Side-chain requirements at a modelled nanobody–plastocyanin interface

The target is plastocyanin, a copper protein of photosynthetic electron transfer, from the fern Dryopteris crassirhizoma. The binder is a nanobody (VHH) of 118 residues, numbered sequentially along its chain rather than by an antibody convention. All structures and changes in binding described here come from a computational model that scores predicted interfaces, and none has been measured.

Target sequence: AKVEVGDEVGNFKFYPDSITVSAGEAVEFTLVGETGHNIVFDIPAGAPGTVASELKAASMDENDLLSEDEPSFKAKVSTPGTYTFYCTPHKSANMKGTLTVK

Starting design: EVQLVESGGGLVQPGGSLRLSCTASGMDLTLHFTGWYRQAPGNQRELAATIDPDGTPYYADSVKGRFTISRDKNTVYLQMNSLKPEDTAVYYCHLAVAVGEGKYQQYWGQGTQVTVSS

Modelled complex:
């Protein structure tokens, strides 16, 4: 699955912002435009440690951003469920999305 | 239209400090995302710091702990402390104004040079 992160005009959005994949299917996030963005999954309260670890591994460090030199990030989540992700600097602008793992 | 004017750049020794300013007349900067990007020779422009409408700052890892972004209605500031040669770059003021439904209009200054060298 592929998701564009931002756009050429500078909107704070994921395209698409709702994705459904099979367990362990990669989602490739690719930066568009010059606005710096990242991808970080929310860890649900009470998530099992294995799920929390999976989501952490599927996330960028909150201090890292995609760039033209490193424009892509691949995430994999194997545990079925519905998970949310966001861009750290633009979270208050509702730059977020949903990943559904079947 | 909206114009962003940067000032405060210059030549400074390693370990020194500079304060950048960016003004936009006729606009309340506290209502928008404002920030600073930088472009070093041979590199692409990168986010250094941004501040959201709620006043929450974000810093790239490379500047965290050394740079402080702040703002008032007319001006966004970047206090740069403990400067390193790696901070040498053109610094661009950035403004993103919400125009509805997650869409933003972007504005850029023309840049101010910061050079950190002995």
């Amino acid at each position: 699955a592929k998701v564009e992160v931002g756009d050429e005009v500078g909107n704070f959005k994921f395209y698409p912002d709702s994705i459904t994949v099979s367990a362990g299917e990669a989602v490739e996030f690719t930066l568009v435009g010059e606005t710096g963005h990242n991808i970080v999954f929310d860890i649900p309260a009470g998530a099992p440690g294995t799920v929390a670890s999976e989501l952490k591994a599927a996330s960028m460090d909150e201090n890292d951003l995609l760039s033209e030199d490193e424009p892509s990030f691949k995430a994999k989540v194997s545990t079925p469920g519905t998970y949310t992700f966001y861009c750290t600097p633009h979270k208050s602008a509702n730059m977020k999305g949903t990943l559904t793992v079947k | 239209e909206v114009q962003l004017v940067e000032s405060g750049g210059g030549l400074v020794q390693p370990g020194g400090s500079l304060r950048l300013s960016c003004t936009a007349s006729g606009m309340d900067l506290t209502l928008h995302f404002t920030g600073w990007y930088r472009q070093a020779p041979g590199n692409q422009r990168e986010l250094a710091a941004t501040i959201d409408p709620d006043g929450t700052p974000y810093y790239a890892d490379s500047v965290k702990g050394r740079f402080t972004i702040s703002r008032d209605k007319n001006t966004v500031y970047l206090q740069m402390n403990s400067l390193k040669p790696e901070d040498t770059a053109v610094y661009y003021c950035h403004l993103a104004v919400a125009v509805g439904e997650g869409k933003y209009q972007q504005y850029w200054g023309q840049g101010t040079q910061v050079t950190v060298s002995s």

The starting design sits against a patch of target loops. Binder Phe33, in CDR1, rests on target Phe12, His90 and Ala93. In CDR2, Asp52 hydrogen-bonds to target Ser92, while Tyr58 lies against target Leu65, Thr88 and Pro89 and hydrogen-bonds to the backbone of Glu62. CDR3 follows the target loop from Gly10 to Phe12, using Ala96, Lys103, Tyr104 and Gln106. The framework also takes part: binder Gln44 hydrogen-bonds to target Glu68, Arg45 forms a salt bridge with Glu34, Leu47 meets Leu65, and Asp61 meets Asn63.

Each design below edits the template, meaning the best design so far, and is compared with it. The starting design is the first template.

1. Y104N, in CDR3, is predicted to bind more tightly. Binder Tyr104 lies against target Phe12 and Ala93 and makes a main-chain hydrogen bond to Asn11. Asn104 keeps that bond and the Phe12 contact, gives up Ala93, and adds a hydrogen bond to the backbone of target Gly10. A short amide is well suited to pairing with the exposed main chain of a loop, which probably outweighs the loss of the ring and of a distant contact between binder Asp61 and target Asn63. Y104N enters the template.

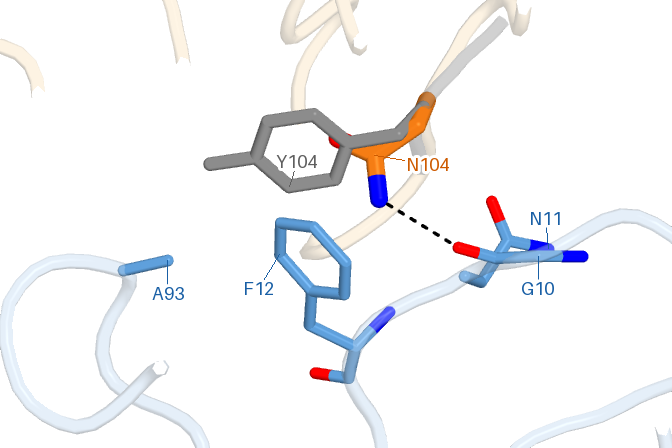
Y104N beside target Gly10, Asn11, Phe12 and Ala93, with the old side chain in gray, the new one in orange and target residues in blue. Throughout, dashed lines are the polar contacts of just the one model drawn; the text follows the consensus of the predictions, so the two can differ.

2. D54P/Y58N, in CDR2, is far inferior by the score, and the model cannot place the binder with confidence. In the template, Asp54 only grazes target Ser92, whereas Tyr58 covers target Leu65, Thr88 and Pro89 and bonds to the Glu62 backbone. Asparagine offers little of that surface, and proline may distort the loop. Either could be responsible.

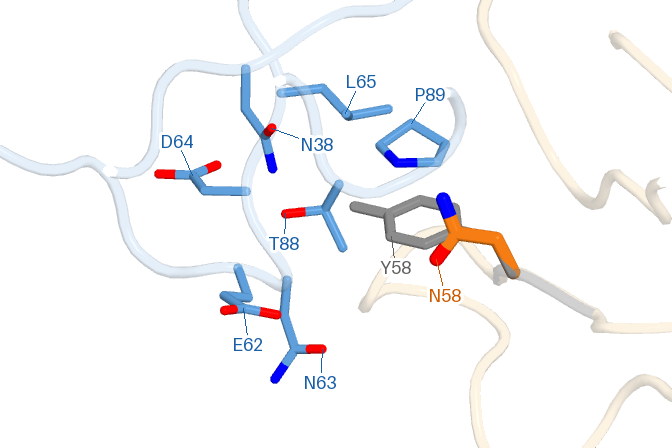
Y58N, laid onto the template's pose, near target Glu62, Leu65, Thr88 and Pro89.

3. Y58D is predicted to bind much more weakly, again without a reliable pose. A single edit at this position is therefore enough for a large loss. The likely cause is removal of the broad ring from the largely nonpolar surface of target Leu65, Thr88 and Pro89. A negative charge near target Glu62 may add to the cost.

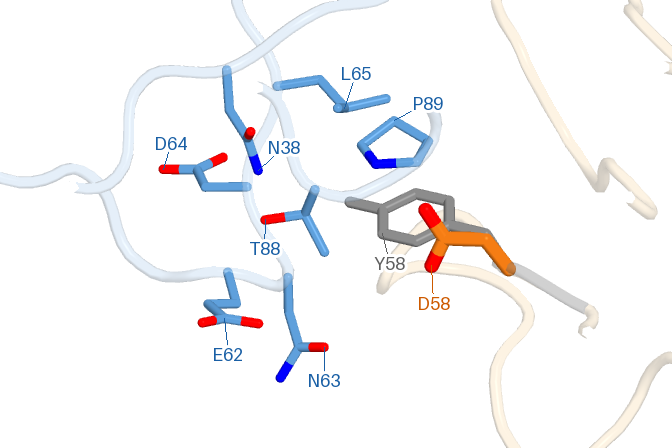
Y58D, superimposed on the template's pose, with target Glu62, Asp64, Leu65, Thr88 and Pro89.

4. With P53M, in CDR2, the score is far inferior and the binder's position becomes uncertain. Binder Pro53 has only marginal contact with target Ser92, so lost contacts explain little. Proline restricts the backbone, and it may hold the turn that presents neighbouring Asp52 to the target.

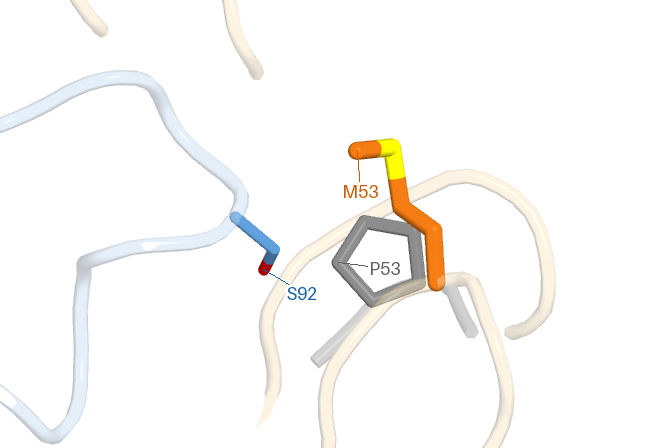
P53M next to target Ser92.

5. E101W, in CDR3, is expected to bind far more weakly and yields no dependable complex. Binder Glu101 merely brushes target Lys13. Tryptophan removes a potentially favorable charge and puts a large hydrophobic group at the edge of the interface, but so slight a contact does not account for the size of the loss.

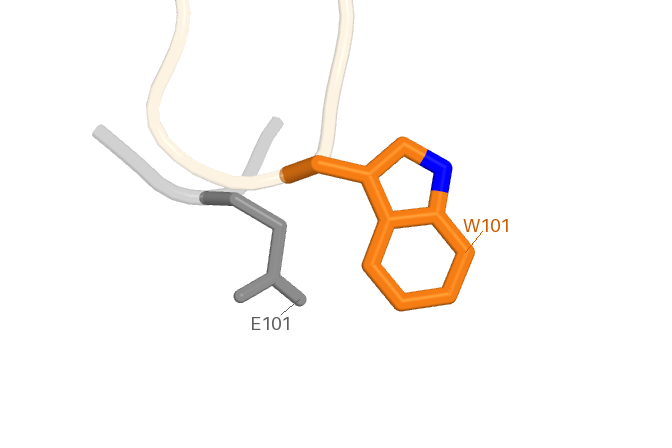
E101W, with no target residue close enough to be drawn.

6. G102T, also in CDR3, is greatly inferior by the score, with no trustworthy placement. In the template, binder Gly102 and target Phe12 share a hydrogen bond between their main chains. Glycine can adopt backbone angles that are costly for other residues, so threonine may prevent the loop from taking the shape needed for this close approach.

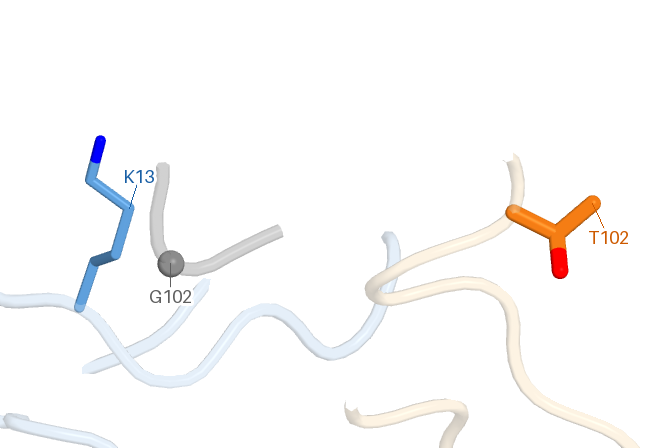
G102T, laid onto the template's pose, near target Lys13.

7. For D52E/Q106L, predicted binding is much weaker and the pose is unresolved. Binder Asp52 hydrogen-bonds to target Ser92, and Gln106, in CDR3, lies against target Gly10 and bonds to its backbone. Glutamate keeps the charge but may overreach the serine, while leucine's side chain cannot form a hydrogen bond. The two effects cannot be separated.

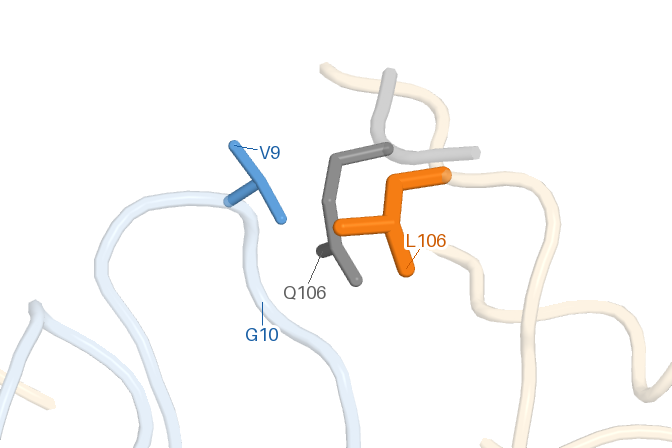
Q106L beside target Val9 and Gly10.

8. Y58F/K103E is superior by the score. Binder Phe58 lacks the hydroxyl and loses the bond to target Glu62, but it stays on Leu65, Thr88 and Pro89 and also meets Asn63. The ring thus appears to matter more than the hydroxyl. Binder Glu103 rests against target Asn11 as lysine did, and its reversed charge may better suit nearby Lys13. In the framework, Leu47 gains contact with target Gly36, and Lys64 with target Asn63. Neither edit can be credited alone, and both are carried forward.

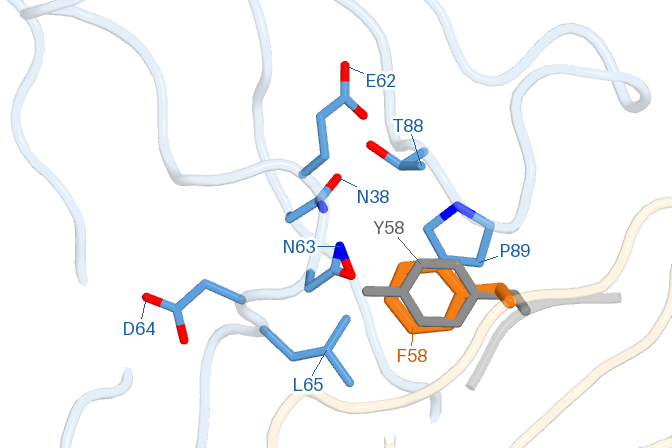
Y58F among target Glu62, Asn63, Leu65, Thr88 and Pro89.

9. F58P/Y59G, in CDR2, is predicted to bind far more weakly, and no convincing pose emerges. Proline removes the ring that covers target Asn63, Leu65, Thr88 and Pro89. Binder Tyr59 hardly reaches target Asn63, but a glycine next to a proline could destabilize this stretch of strand. The result is consistent with a need for the ring, although it does not isolate it.

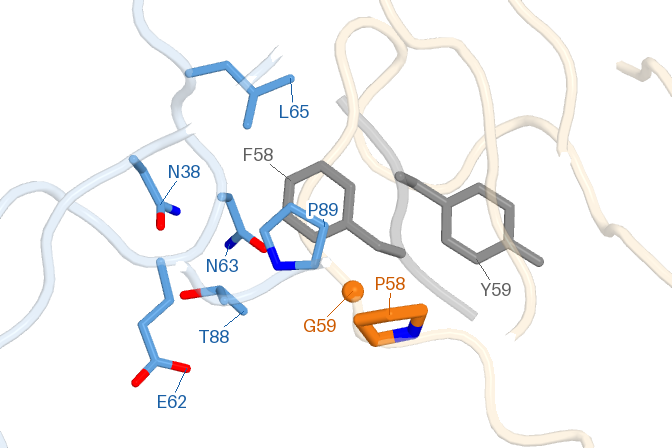
F58P/Y59G with target Asn63, Leu65, Thr88 and Pro89.

10. E103I/N104Y is inferior by the score, though the binder still adopts a defined pose. Where Glu103 rests on target Asn11, Ile103 only skims Asn11 and Lys13. Tyr104 keeps the Asn11 and Phe12 contacts and recovers Ala93, but loses the hydrogen bond to target Gly10. Both edits give up polar groups beside this loop, and both may contribute.

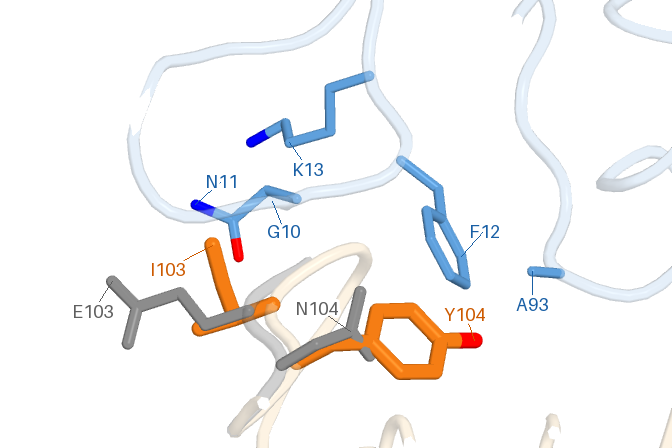
E103I/N104Y along target Gly10, Asn11, Phe12, Lys13 and Ala93.

11. F33W, in CDR1, is modelled to bind more weakly. Binder Phe33 fits against target Phe12, His90 and Ala93. Trp33 retains Phe12 and Ala93 and reaches Ser92, with which it forms a hydrogen bond, but it leaves His90. The smaller ring seems to fit this site better, and the added bond apparently does not compensate.

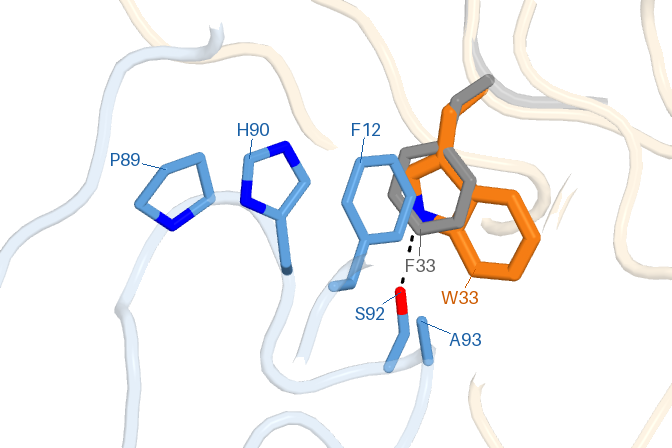
F33W beside target Phe12, His90, Ser92 and Ala93.

12. D52L/E101Q scores as far inferior, and its docking is uncertain. Leucine's side chain cannot accept the hydrogen bond that binder Asp52 receives from target Ser92. Glutamine keeps the size of Glu101 but removes its charge near target Lys13. The lost bond is the more obvious explanation, yet design 5 shows that position 101 is also sensitive.

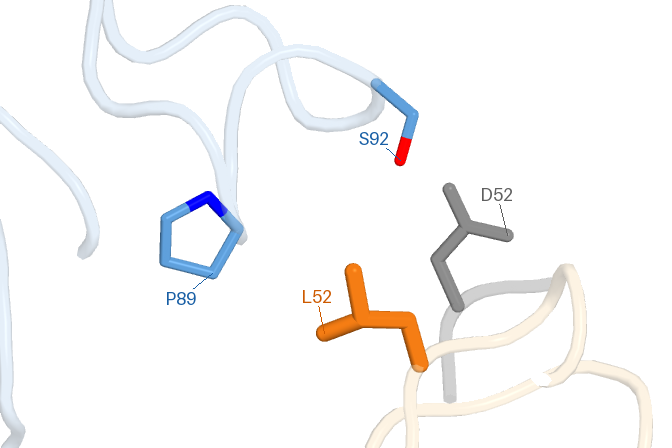
D52L near target Pro89 and Ser92.

13. G102D/Q106M is expected to bind much more weakly, with no settled pose. In this template, binder Gly102 lies only loosely along target Asn11, Phe12 and Lys13, so aspartate may disturb the loop's shape more than any particular contact. Methionine is a poor substitute for the amide of Gln106 in bonding to target Gly10. Design 6 makes the glycine edit a plausible cause, without excluding the other.

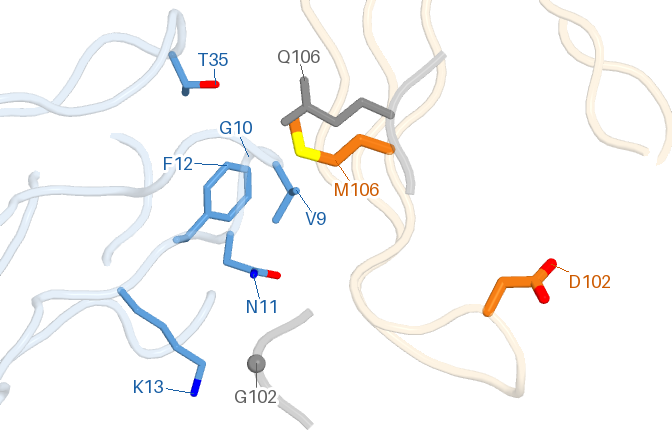
G102D/Q106M with target Val9, Gly10, Asn11, Phe12 and Lys13.

14. E103I alone is far inferior by the score. Binder Ile103 makes a main-chain hydrogen bond to target Asn11 and leans on Phe12, but its neighbours lose contacts. Asn104 and Gln106 both lose their bonds to target Gly10, with Gln106 turning to the backbone of Val9, and binder Leu47 leaves target Gly36. The branched, hydrophobic side chain seems to shift CDR3 along the target loop. The same edit costs less alongside Tyr104 in design 10, so the preferences at these two positions appear to be coupled.

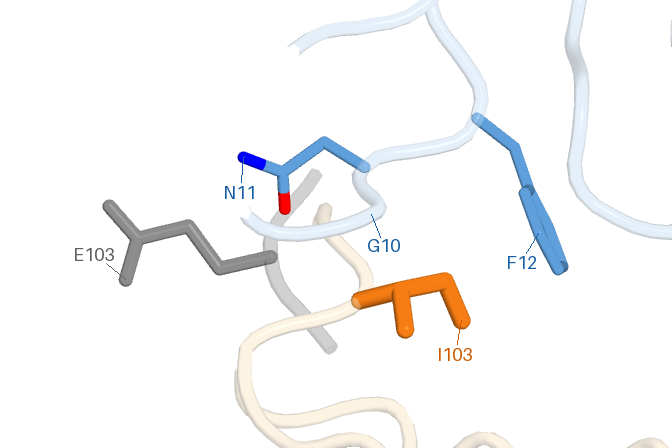
E103I beside target Gly10, Asn11 and Phe12.

15. F58L/G102R is predicted to bind far more weakly and cannot be positioned reliably. Leucine keeps binder position 58 hydrophobic but lacks the flat face that spans target Asn63, Leu65, Thr88 and Pro89. Arginine replaces the flexible CDR3 glycine and brings a positive charge toward target Lys13. Either edit could account for the loss.

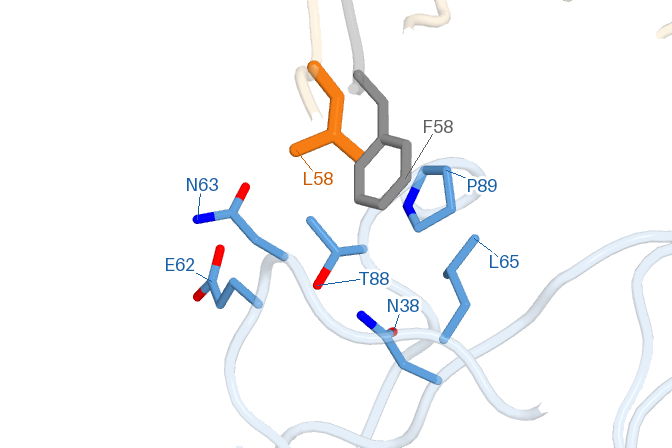
F58L with target Asn63, Leu65, Thr88 and Pro89.

16. Y59Q/G102T is much inferior by the score, and its pose remains in doubt. Binder Tyr59 has only a glancing contact with target Asn63, and Gly102 sits lightly against target Asn11 to Lys13. G102T alone produces a large loss in design 6 and may suffice here, so little can be concluded about glutamine at position 59.

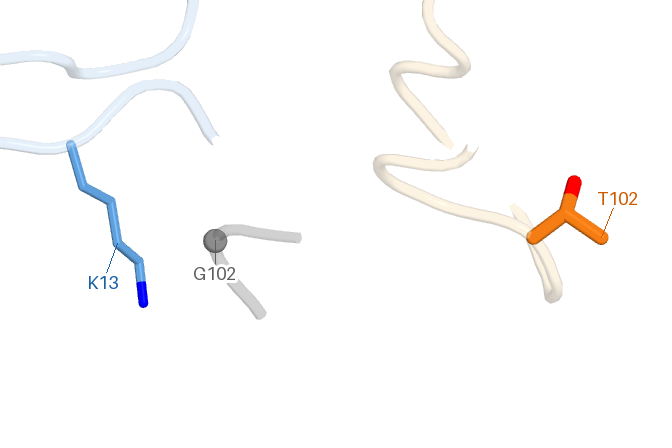
G102T, superimposed on the template's pose, beside target Lys13.

17. Y59L/Q106S is predicted to bind more tightly. Binder Leu59 makes a main-chain hydrogen bond to target Asn63, which Tyr59 scarcely reaches. Because the bond uses the backbone, leucine may act indirectly by letting the strand settle closer. Binder Ser106 gives up the bond to target Gly10 and only grazes Val9 and Gly10. That bond is therefore dispensable in this setting, which cautions against blaming its loss in designs 7, 13 and 14. The share of each edit is unknown, and both join the template.

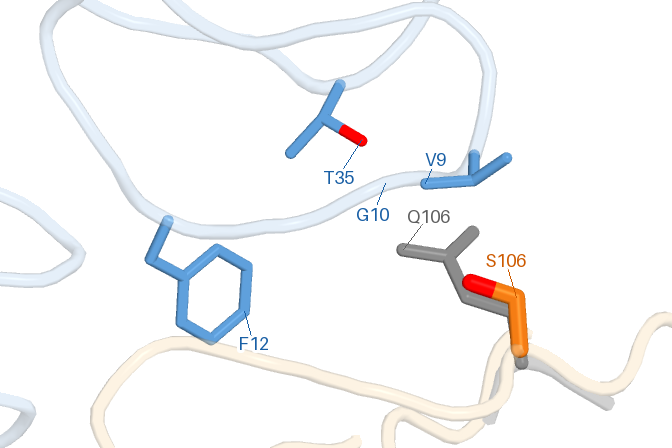
Q106S near target Val9, Gly10, Phe12 and Thr35.

18. F58L alone is far inferior by the score, leaving no credible pose. In the template, binder Phe58 spans target Asn63, Leu65, Thr88 and Pro89. Hydrophobic character is evidently not sufficient, and the surface seems to need the breadth and flatness of an aromatic ring. This reading also fits the designs with asparagine, aspartate and proline at this position.

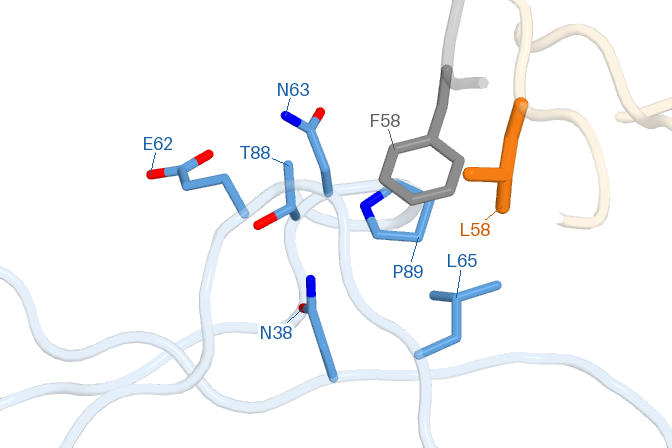
F58L facing target Asn63, Leu65, Thr88 and Pro89.

The best design overall is design 17, which differs from the start by Y58F/Y59L/K103E/N104 in place of Tyr104 and by Q106S. It is predicted to bind far more tightly than the starting design, although its modelled interface is only moderately confident.

Final design: EVQLVESGGGLVQPGGSLRLSCTASGMDLTLHFTGWYRQAPGNQRELAATIDPDGTPFLADSVKGRFTISRDKNTVYLQMNSLKPEDTAVYYCHLAVAVGEGENQSYWGQGTQVTVSS

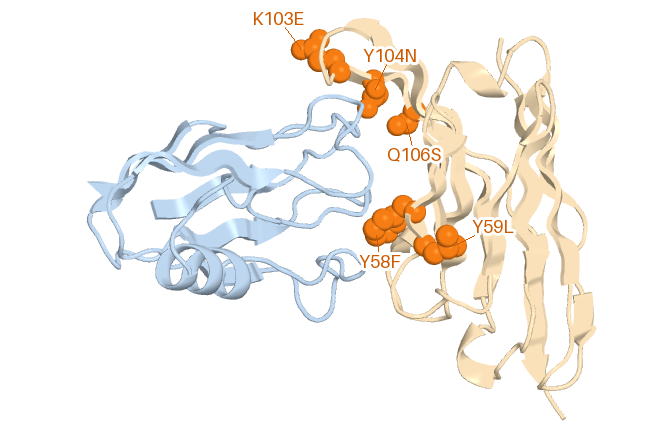
The whole final complex, with the target in pale blue, the binder in pale orange and the side chains that differ from the start as orange spheres.

In this complex, binder Glu103 forms a salt bridge with target Lys13, and Gly102 pairs with the main chain of Phe12. Target Asn63 receives hydrogen bonds from binder Leu59, Asp61 and Lys64, and binder Tyr37 meets target Thr35. One possible liability is that binder Asp61 lies close to the like-charged Asp61 of the target.

The predictions favor two aromatic anchors on the binder. Position 58 needs a ring over target Leu65, Thr88 and Pro89, where phenylalanine and tyrosine both serve and every non-aromatic replacement tried comes with a large loss. Position 33 prefers phenylalanine to tryptophan against target Phe12, His90 and Ala93. Along the target loop from Gly10 to Lys13, the model favors polar contacts and a close main-chain approach: glycine at binder position 102, a long charged residue such as glutamate at 103, and asparagine at 104. Leu59 and Ser106 are favored as a pair. Asp52, which bonds to target Ser92, is best retained, as are Pro53 and Glu101 despite their slight contacts, while the framework contacts of Gln44, Arg45 and Leu47 persist but are untested by edits. The predictions argue against removing the ring at 58, enlarging the ring at 33, adding a side chain at 102, or placing bulky hydrophobic residues such as tryptophan at 101 and isoleucine at 103.